# Nanobody variants against a trigger factor domain protein

The target is the trigger factor C-terminal domain-containing protein from Candidatus Saccharibacteria.

Target sequence: MEDAGNSFAASDKAMLEHFVDQLIDEKGINKTDRLRAELMEKVSDTVMTEILMNLPDYLLDKINAAYDENTASEELIEGIVRESGIDTETITKNALINFRESFLA

Starting nanobody, numbered sequentially rather than by an antibody scheme: EVQLVESGGGVVQPGGSLRLSCAASGFTAPPPFLYWYRQAAGIERELIARIIGRGNTKYVDSVKGRFTISRDNSENTMYLQMNSLRAEDTGLYYCAAIKLGLISLERRRYWGQGTLVTVSS

Predicted complex (target, then binder):
Amino acid sequence: MEDAGNSFAASDKAMLEHFVDQLIDEKGINKTDRLRAELMEKVSDTVMTEILMNLPDYLLDKINAAYDENTASEELIEGIVRESGIDTETITKNALINFRESFLA
Amino acid sequence: EVQLVESGGGVVQPGGSLRLSCAASGFTAPPPFLYWYRQAAGIERELIARIIGRGNTKYVDSVKGRFTISRDNSENTMYLQMNSLRAEDTGLYYCAAIKLGLISLERRRYWGQGTLVTVSS
């Protein structure tokens, strides 16, 4: 349970860095710091958007309200996502697979 | 790059209707939070309508029953249907989108440049 509280920051970052490095290697293009950073941002945004769009609207409303009230935190947002019961691992995996197919095409 | 472009503004008589569009480009996925704001001369920009997720909408009291926000994710476009327009609806109308980053959890807001609506006889 408590290990899930780290997944949005440290462990997700490392996993996404590995994924991006593999993409660049598979495409056979020059791996620059700029390209890595650009892909990290695009992949991160894609995964988070897919997670958010799978939430029921009332939980999205709670996330939005927390930012408006300056009460948003990693713990609060992770708790809301956990409350939803959505399968974030499968959603993330599918988002990464689709991103990879689009990038390599 | 992310870009929001409003269109559909113009001059209309009181009681008239306009439909504003906000075309979004450069997003890798449809933004979960979309908003319309307006700014009248000498006044701070105000939120008037929002749509989140798959269609959860909210409006400020001054536009309830007259304005309708909607989105078409297949066209990556948000709309504002404005009916029964009044002189006080005159102003510059902006769309905005919010994304939430996975790593930083930082909320990032994107703005269009605005489209002018003038309600006068």
């Amino acid at each position: 349970m408590e290990d899930a509280g780290n997944s949005f920051a440290a462990s997700d970052k490392a996993m996404l860095e590995h994924f991006v490095d593999q993409l660049i290697d598979e495409k056979g293009i020059n791996k620059t710091d700029r390209l890595r950073a650009e892909l990290m941002e695009k992949v991160s945004d894609t995964v988070m958007t897919e997670i958010l769009m799978n939430l029921p609207d009332y939980l999205l409303d709670k996330i939005n309200a927390a930012y408006d009230e300056n009460t948003a935190s990693e713990e609060l947002i992770e708790g809301i996502v956990r409350e939803s019961g959505i399968d974030t691992e499968t959603i993330t995996k599918n988002a990464l697979i689709n991103f990879r197919e689009s990038f390599l095409a | 790059e992310v870009q929001l472009v409003e269109s559909g503004g113009g001059v209309v008589q009181p009681g008239g209707s306009l439909r504003l569009s906000c075309a979004a480009s450069g997003f890798t996925a449809p933004p979960p939070f979309l908003y319309w704001y307006r700014q009248a001369a000498g006044i701070e920009r105000e939120l008037i309508a929002r749509i989140i997720g798959r269609g959860n909408t909210k409006y400020v009291d001054s536009v309830k029953g007259r304005f309708t926000i909607s989105r078409d994710n297949s066209e990556n476009t948000m709309y504002l249907q404005m009916n029964s327009l009044r002189a006080e609806d005159t102003g510059l109308y902006y769309c905005a989108a919010i994304k939430l980053g996975l790593i930083s959890l930082e909320r990032r807001r994107y703005w269009g440049q605005g489209t002018l609506v003038t309600v006068s006889s």

All structures and binding outcomes here are computer predictions, not measurements.

## Y35H + R108H

Binder Tyr35 in CDR1 hydrogen-bonds to target Asn64, and Arg108 in CDR3 forms a salt bridge with target Glu41. What happens when both become histidine?

Prediction: The modelled interface holds roughly steady, and the starting design remains the incumbent. His35 only grazes Asn64 and His108 has no stable contact. A new salt bridge from binder Arg50 to target Asp68 may compensate.

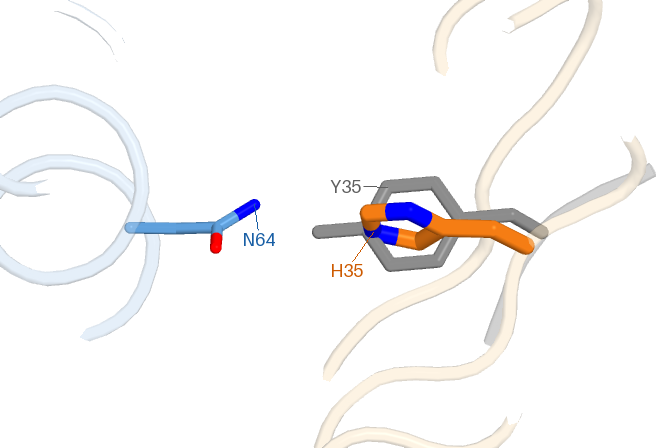
Y35H beside target Asn64, with the old side chain gray, the new one orange and target residues blue. The close-ups each come from a single predicted structure, whose polar contacts are dashed; the text counts only contacts that most of the models share.

## Y35K + I103W

Lysine replaces Tyr35, the partner of target Asn64, and tryptophan replaces CDR3's Ile103, which touches target Asp12 and Lys13. How does this mutant fare?

Prediction: Predicted affinity is about unchanged, so the incumbent stays. Lys35 keeps the hydrogen bond and pairs with target Asp68, while Trp103 spreads across target Lys13, Leu16, Met40 and Ser44. The added contacts bring no clear advantage.

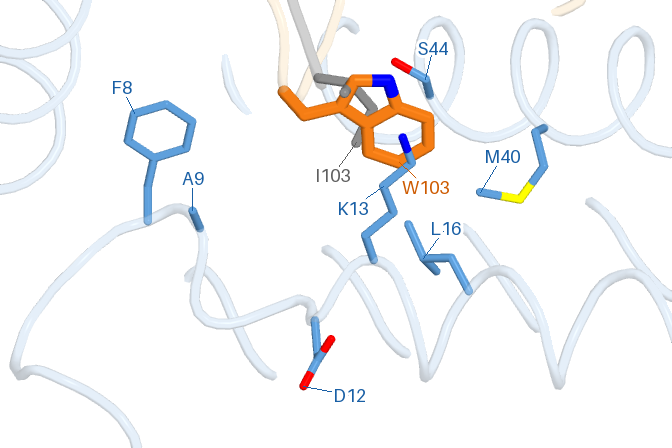
I103W among target Lys13, Leu16, Met40 and Ser44.

## R54W + L100W

Arg54 in CDR2 hydrogen-bonds to the backbone of target Met53; Leu100 in CDR3 lies against target Met48, Leu52 and Tyr67. What does tryptophan do at both sites?

Prediction: The modelled interface deteriorates sharply. Trp54 touches Met53 without the hydrogen bond, and Trp100 trades target Leu52 for Ile77. The lost bond, excess bulk at position 100, or both may be responsible.

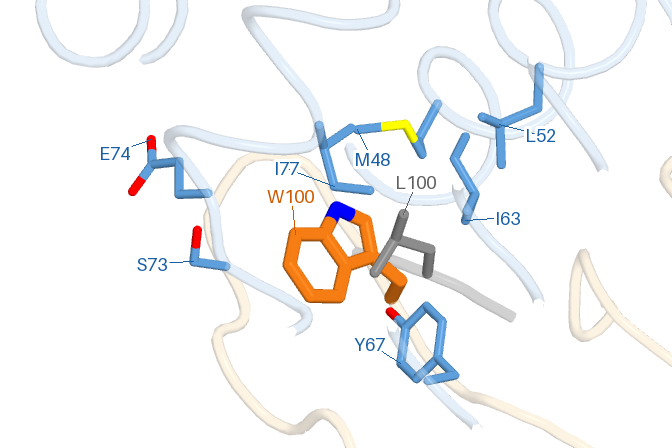
L100W near target Met48, Leu52, Tyr67 and Ile77.

## L102R + I103Y

CDR3's Leu102 contacts target Phe8, Ser44, Val47 and Met48, while Ile103 meets target Asp12 and Lys13. How do arginine and tyrosine compare?

Prediction: The calculation disfavors them. Arg102 pairs with Asp12 and Tyr103 hydrogen-bonds to it, but position 102 loses Val47 and its backbone bond to Ser44. A charge probably suits this largely nonpolar patch poorly.

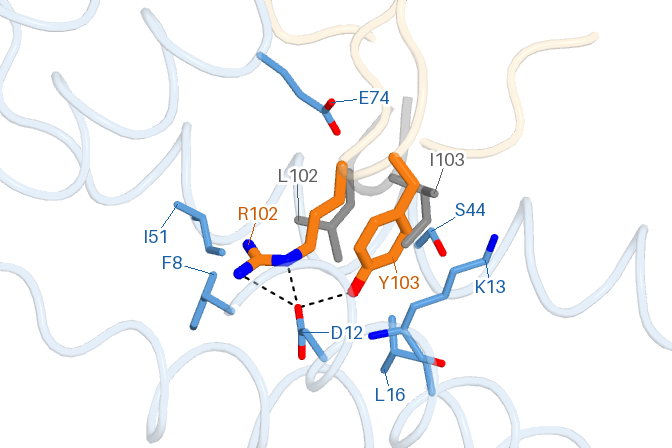
L102R and I103Y near target Phe8, Asp12, Lys13 and Ser44.

## I52L + L100I

CDR2's Ile52, resting on target Leu60, becomes leucine, and Leu100, against target Met48, Leu52 and Tyr67, becomes isoleucine. Does swapping isomers matter?

Prediction: Predicted affinity increases, and this mutant becomes the incumbent. Binder Leu52 adds contact with target Asp57 and Ile100 keeps the same partners, although binder Lys58 loses its salt bridge to target Asp61. Since only branching changes, a better shape fit at either site is plausible.

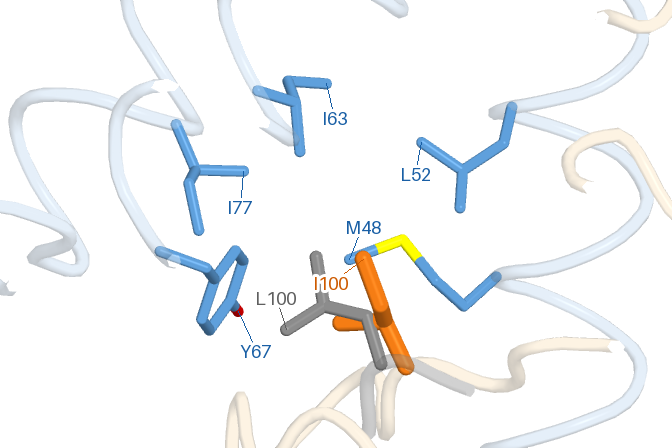
L100I beside target Met48, Leu52 and Tyr67.

## K99I + I100V

In the incumbent's CDR3, Lys99 touches target Asp45, and Ile100 meets target Met48, Leu52 and Tyr67. What follows from isoleucine at 99 and valine at 100?

Prediction: The modelled interface improves, and both replacements carry forward. Each keeps its partners, while binder Leu102 gains a backbone-to-backbone hydrogen bond with target Ser44 and binder Pro30 reaches target Met53. Shorter side chains may let the loop settle closer.

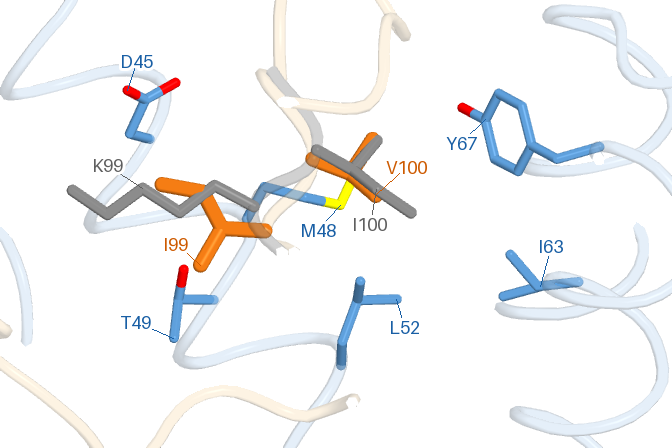
K99I and I100V near target Asp45, Met48, Leu52 and Tyr67.

## R54S + L105K

Binder Arg54 now engages target Asp57 and the backbone of target Asn54. CDR3's Leu105 touches target Glu74 and bonds through its backbone to target Tyr67. How do serine at 54 and lysine at 105 perform?

Prediction: Predicted affinity decreases steeply. Ser54 bonds only to Asp57, while Lys105 pairs with target Glu78 and lies against target Met48 and Ile77. The salt bridge may not repay placing a charge near nonpolar residues or losing the bond to Asn54.

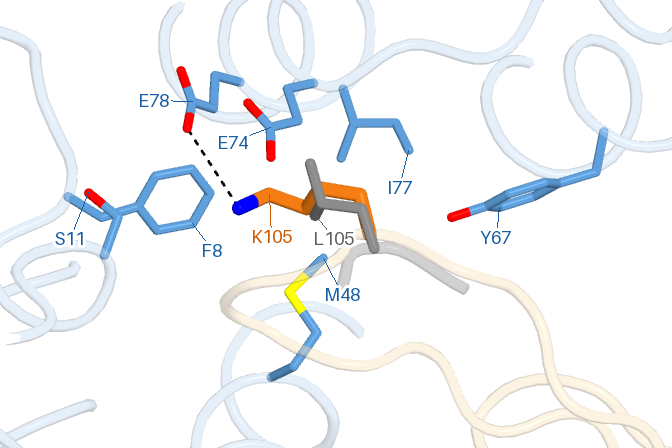
L105K among target Met48, Glu74, Ile77 and Glu78.

## F33V + R108H

CDR1's Phe33 covers target Leu60 and Asn64, and Arg108 pairs with target Glu41 and Asp45. What if they become valine and histidine?

Prediction: The calculation has no clear preference, and the incumbent stays. Val33 keeps the same partners, while His108 disengages. Arg108's salt bridges again look dispensable, perhaps because water competes well for these charges.

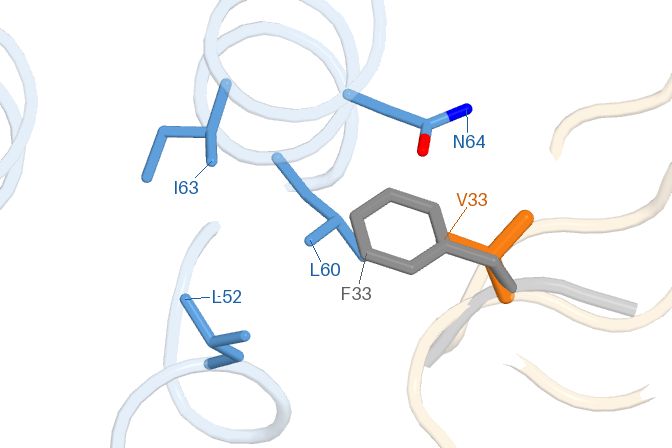
F33V beside target Leu60 and Asn64.

## R108Y + Y110T

Tyrosine replaces Arg108, the partner of target Glu41 and Asp45, and threonine replaces CDR3's Tyr110, which only brushes Asp45. What is the effect?

Prediction: Predicted affinity stays about level, and neither replacement is kept. Tyr108 hydrogen-bonds to Asp45 and Thr110 makes no lasting contact, suggesting that both positions are peripheral.

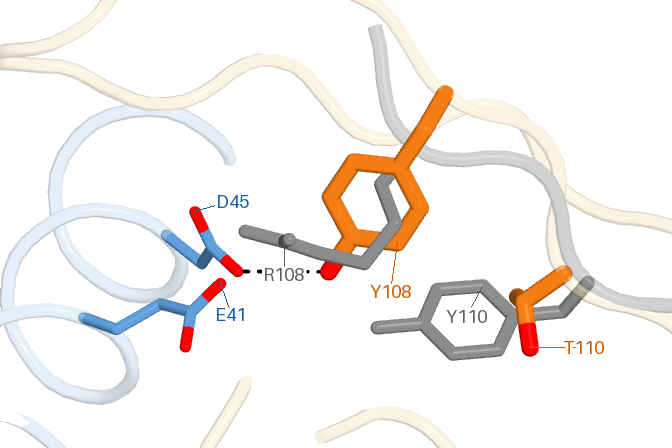
R108Y and Y110T near target Glu41 and Asp45.

## I103F + L105G

Binder Ile103 touches target Asp12, Lys13 and Leu16, and Leu105 rests against target Glu74. What comes of phenylalanine at 103 and glycine at 105?

Prediction: This mutant is strongly disfavored by the calculation. Phe103 extends to target Met40, while Gly105 keeps its backbone bond to target Tyr67 but loses Glu74. An earlier mutant tolerated tryptophan at 103, so glycine, which may loosen the loop, is the likelier cause.

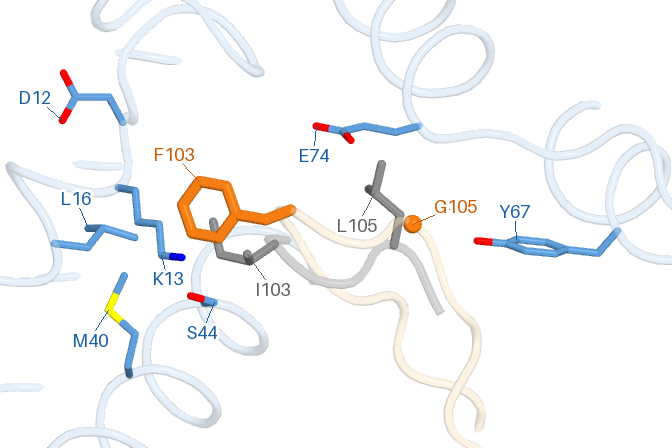
I103F and L105G with target Leu16, Met40, Tyr67 and Glu74.

## Y35F + R50H

Tyr35 hydrogen-bonds to target Asn64, and CDR2's Arg50 forms a salt bridge with target Asp61. How do phenylalanine and histidine fare in their places?

Prediction: The modelled interface deteriorates. Neither new residue holds a contact. Because other mutants tolerated changes at 35, the likelier cost is at 50, where a shorter, mostly neutral histidine cannot reproduce the salt bridge.

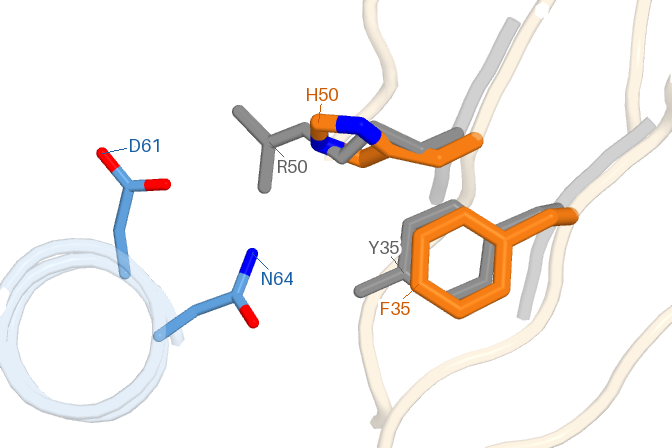
Y35F and R50H near target Asp61 and Asn64.

## N56S + R107Q

CDR2's Asn56 bonds through its backbone to target Asp57. CDR3's Arg107 engages target Asn64, Tyr67 and Asp68. What do serine and glutamine change?

Prediction: Predicted affinity hardly moves, leaving the incumbent in place. Ser56 preserves the backbone bond, which needs no particular side chain. Gln107 retains only Tyr67, so the salt bridge to Asp68 appears nonessential.

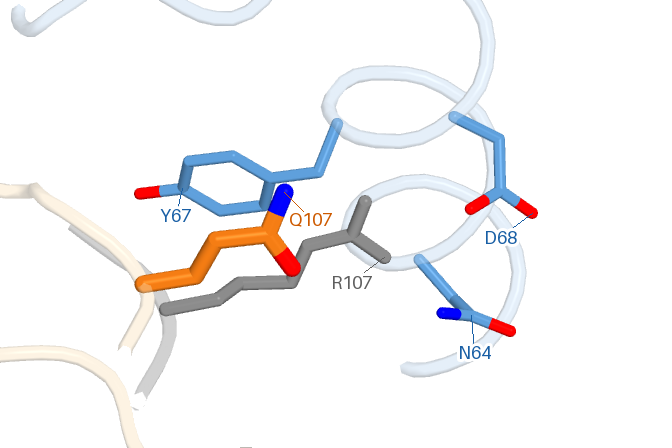
R107Q beside target Asn64, Tyr67 and Asp68.

## L52N + I99R

Binder Leu52 sits against target Asp57, Leu60 and Asp61, and Ile99 against target Asp45. What happens with asparagine and arginine?

Prediction: The modelled interface deteriorates greatly. The nanobody shifts position, with Asn52 bonding to target Asn64 and Arg99 pairing with target Glu41 and Asp45. CDR1 loses contacts with target Thr46, Glu50 and Met53, so the new polar pairings may come at the expense of overall fit.

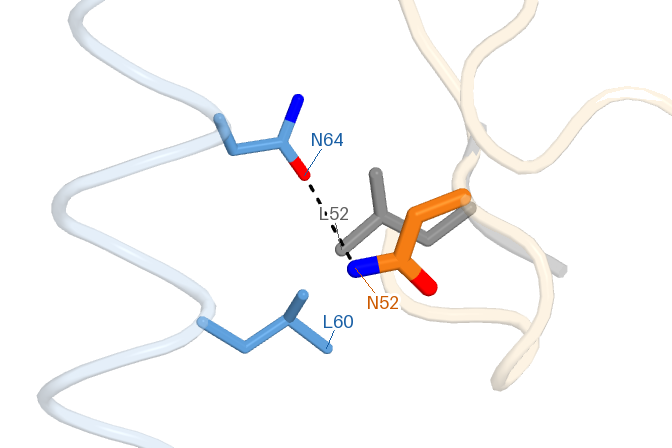
L52N near target Leu60 and Asn64, with the old binder overlaid on the new pose.

## L105D + Y110F

Aspartate replaces Leu105, next to target Glu74, and phenylalanine replaces Tyr110, which skims target Asp45. How does the calculation respond?

Prediction: It strongly disfavors the mutant. Asp105 stays against Glu74, and Phe110 has no stable contact. Repulsion between the acids is a likely contributor, particularly as an earlier mutant tolerated losing Tyr110.

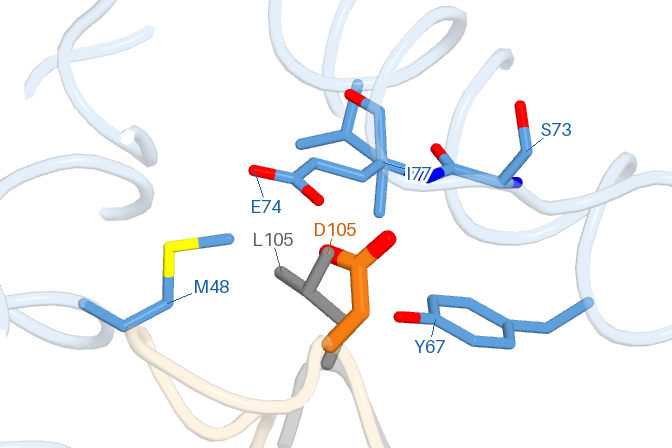
L105D near target Tyr67, Glu74 and Ile77.

## T28L + I98A

CDR1's Thr28 hydrogen-bonds to target Thr46, while CDR3's Ile98 has no consistent target contact. What do leucine at 28 and alanine at 98 bring?

Prediction: The calculation favors this mutant, making it the incumbent. Leu28 gives up the hydrogen bond but touches target Thr46, Phe99 and Ser102. Nonpolar contact with Phe99 may explain the gain, though an indirect effect of Ala98, still out of contact, cannot be excluded.

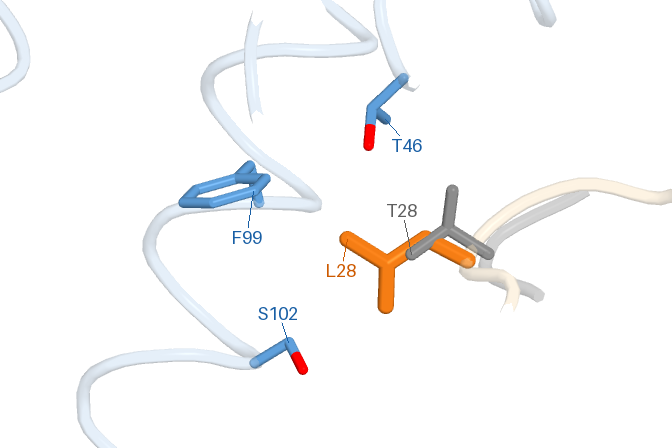
T28L beside target Thr46, Phe99 and Ser102.

## F33E + R54I

Phe33 covers target Leu60 and Asn64, while Arg54 bonds to target Asp57 and the backbone of target Asn54 and Leu55. How do glutamate and isoleucine compare?

Prediction: Predicted affinity decreases. Glu33 only brushes Asn64, and Ile54 scarcely reaches target Met53. Uncovering Leu60 and losing the hydrogen bonds could each contribute.

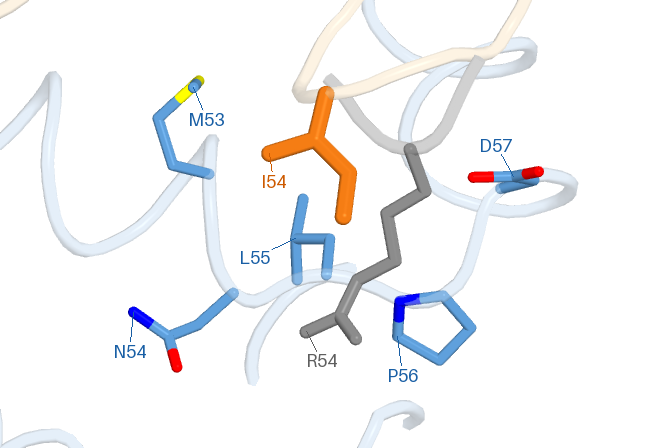
R54I alongside the target stretch from Met53 to Asp57.

## I99H + L102H

Binder Ile99 touches target Asp45, and Leu102 nestles among target Asp12, Ser44, Val47 and Met48. What if both become histidine?

Prediction: A large decrease in predicted affinity follows. Both histidines keep those partners and add hydrogen bonds, His99 to Asp45 and His102 to Asp12, so the contacts do not explain the result. Burying a polar ring at 102 may be costly.

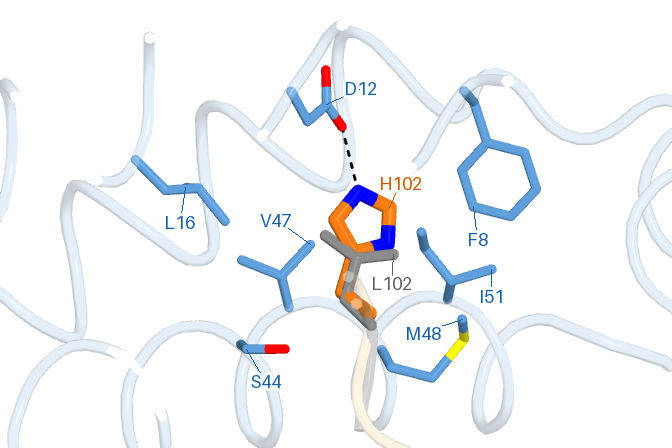
L102H among target Asp12, Ser44, Val47 and Met48.

## V100L + R107L

Val100 meets target Met48, Leu52 and Tyr67, and Arg107 engages target Asn64, Tyr67 and Asp68. How does leucine do at both positions?

Prediction: The mutant is disfavored by the calculation. Leu100 keeps its partners, and Leu107 retains only Tyr67. Glutamine at 107 lost similar contacts without evident cost, which hints at extra bulk at 100 or a preference for polarity at 107.

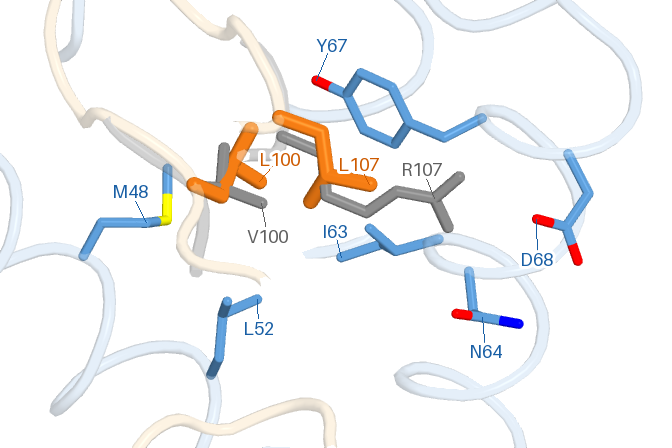
V100L and R107L near target Met48, Leu52, Asn64, Tyr67 and Asp68.

## L102D + L105T

Aspartate replaces Leu102, which contacts target Asp12, Ser44, Val47 and Met48, and threonine replaces Leu105 beside target Glu74. What results?

Prediction: The modelled interface deteriorates severely. Asp102 touches only Ser44, and the loop's backbone bonds to that serine disappear, while Thr105 keeps its contacts. An acid probably fits badly in a nonpolar site bordering Asp12.

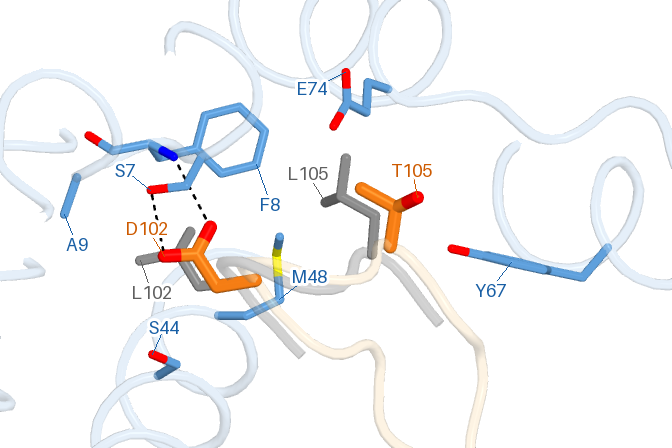
L102D and L105T near target Ser44, Met48, Tyr67 and Glu74.

## I52L + L100V + K99I + T28L + I98A

The best design is the incumbent established by T28L + I98A. Its interface is modelled with confidence and greatly improved over the start.

Final sequence: EVQLVESGGGVVQPGGSLRLSCAASGFLAPPPFLYWYRQAAGIERELIARILGRGNTKYVDSVKGRFTISRDNSENTMYLQMNSLRAEDTGLYYCAAAIVGLISLERRRYWGQGTLVTVSS

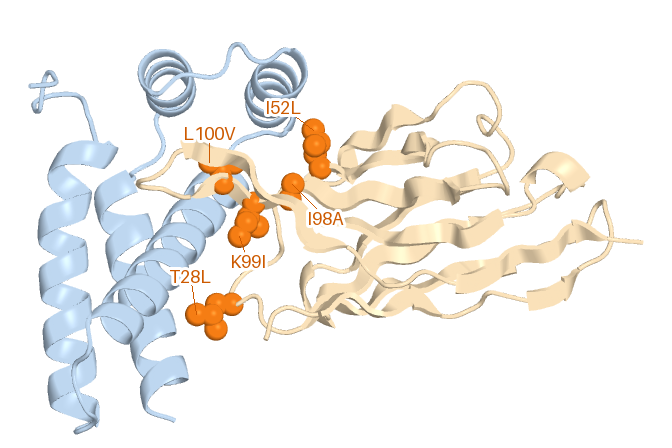
The final complex, with the target pale blue, the binder pale orange and side chains that differ from the start as orange spheres.

## What this target wants from a binder

Replacements came in pairs, so single-position preferences are inferences. In CDR3, the predictions favor aliphatic side chains: isoleucine at 99, compact valine at 100 against target Met48, Leu52 and Tyr67, leucine at 102 beside target Val47 and Met48, and leucine at 105. Backbone hydrogen bonds to target Ser44 and Tyr67 accompany this packing.

In CDR2, they favor leucine at 52, arginine at 50 facing target Asp61, and arginine at 54 bonding to the target backbone. In CDR1, they favor leucine at 28 near target Phe99 and a nonpolar residue at 33 over target Leu60. Binder positions 35, 56, 103, 107, 108 and 110 appear more tolerant.

The predictions disfavor mutants with polar or charged residues at 102 or 105, glycine at 105, extra bulk at 100, or no arginine at 50 or 54. They also argue against trading a good nonpolar fit for additional salt bridges or hydrogen bonds, even on this acid-rich surface.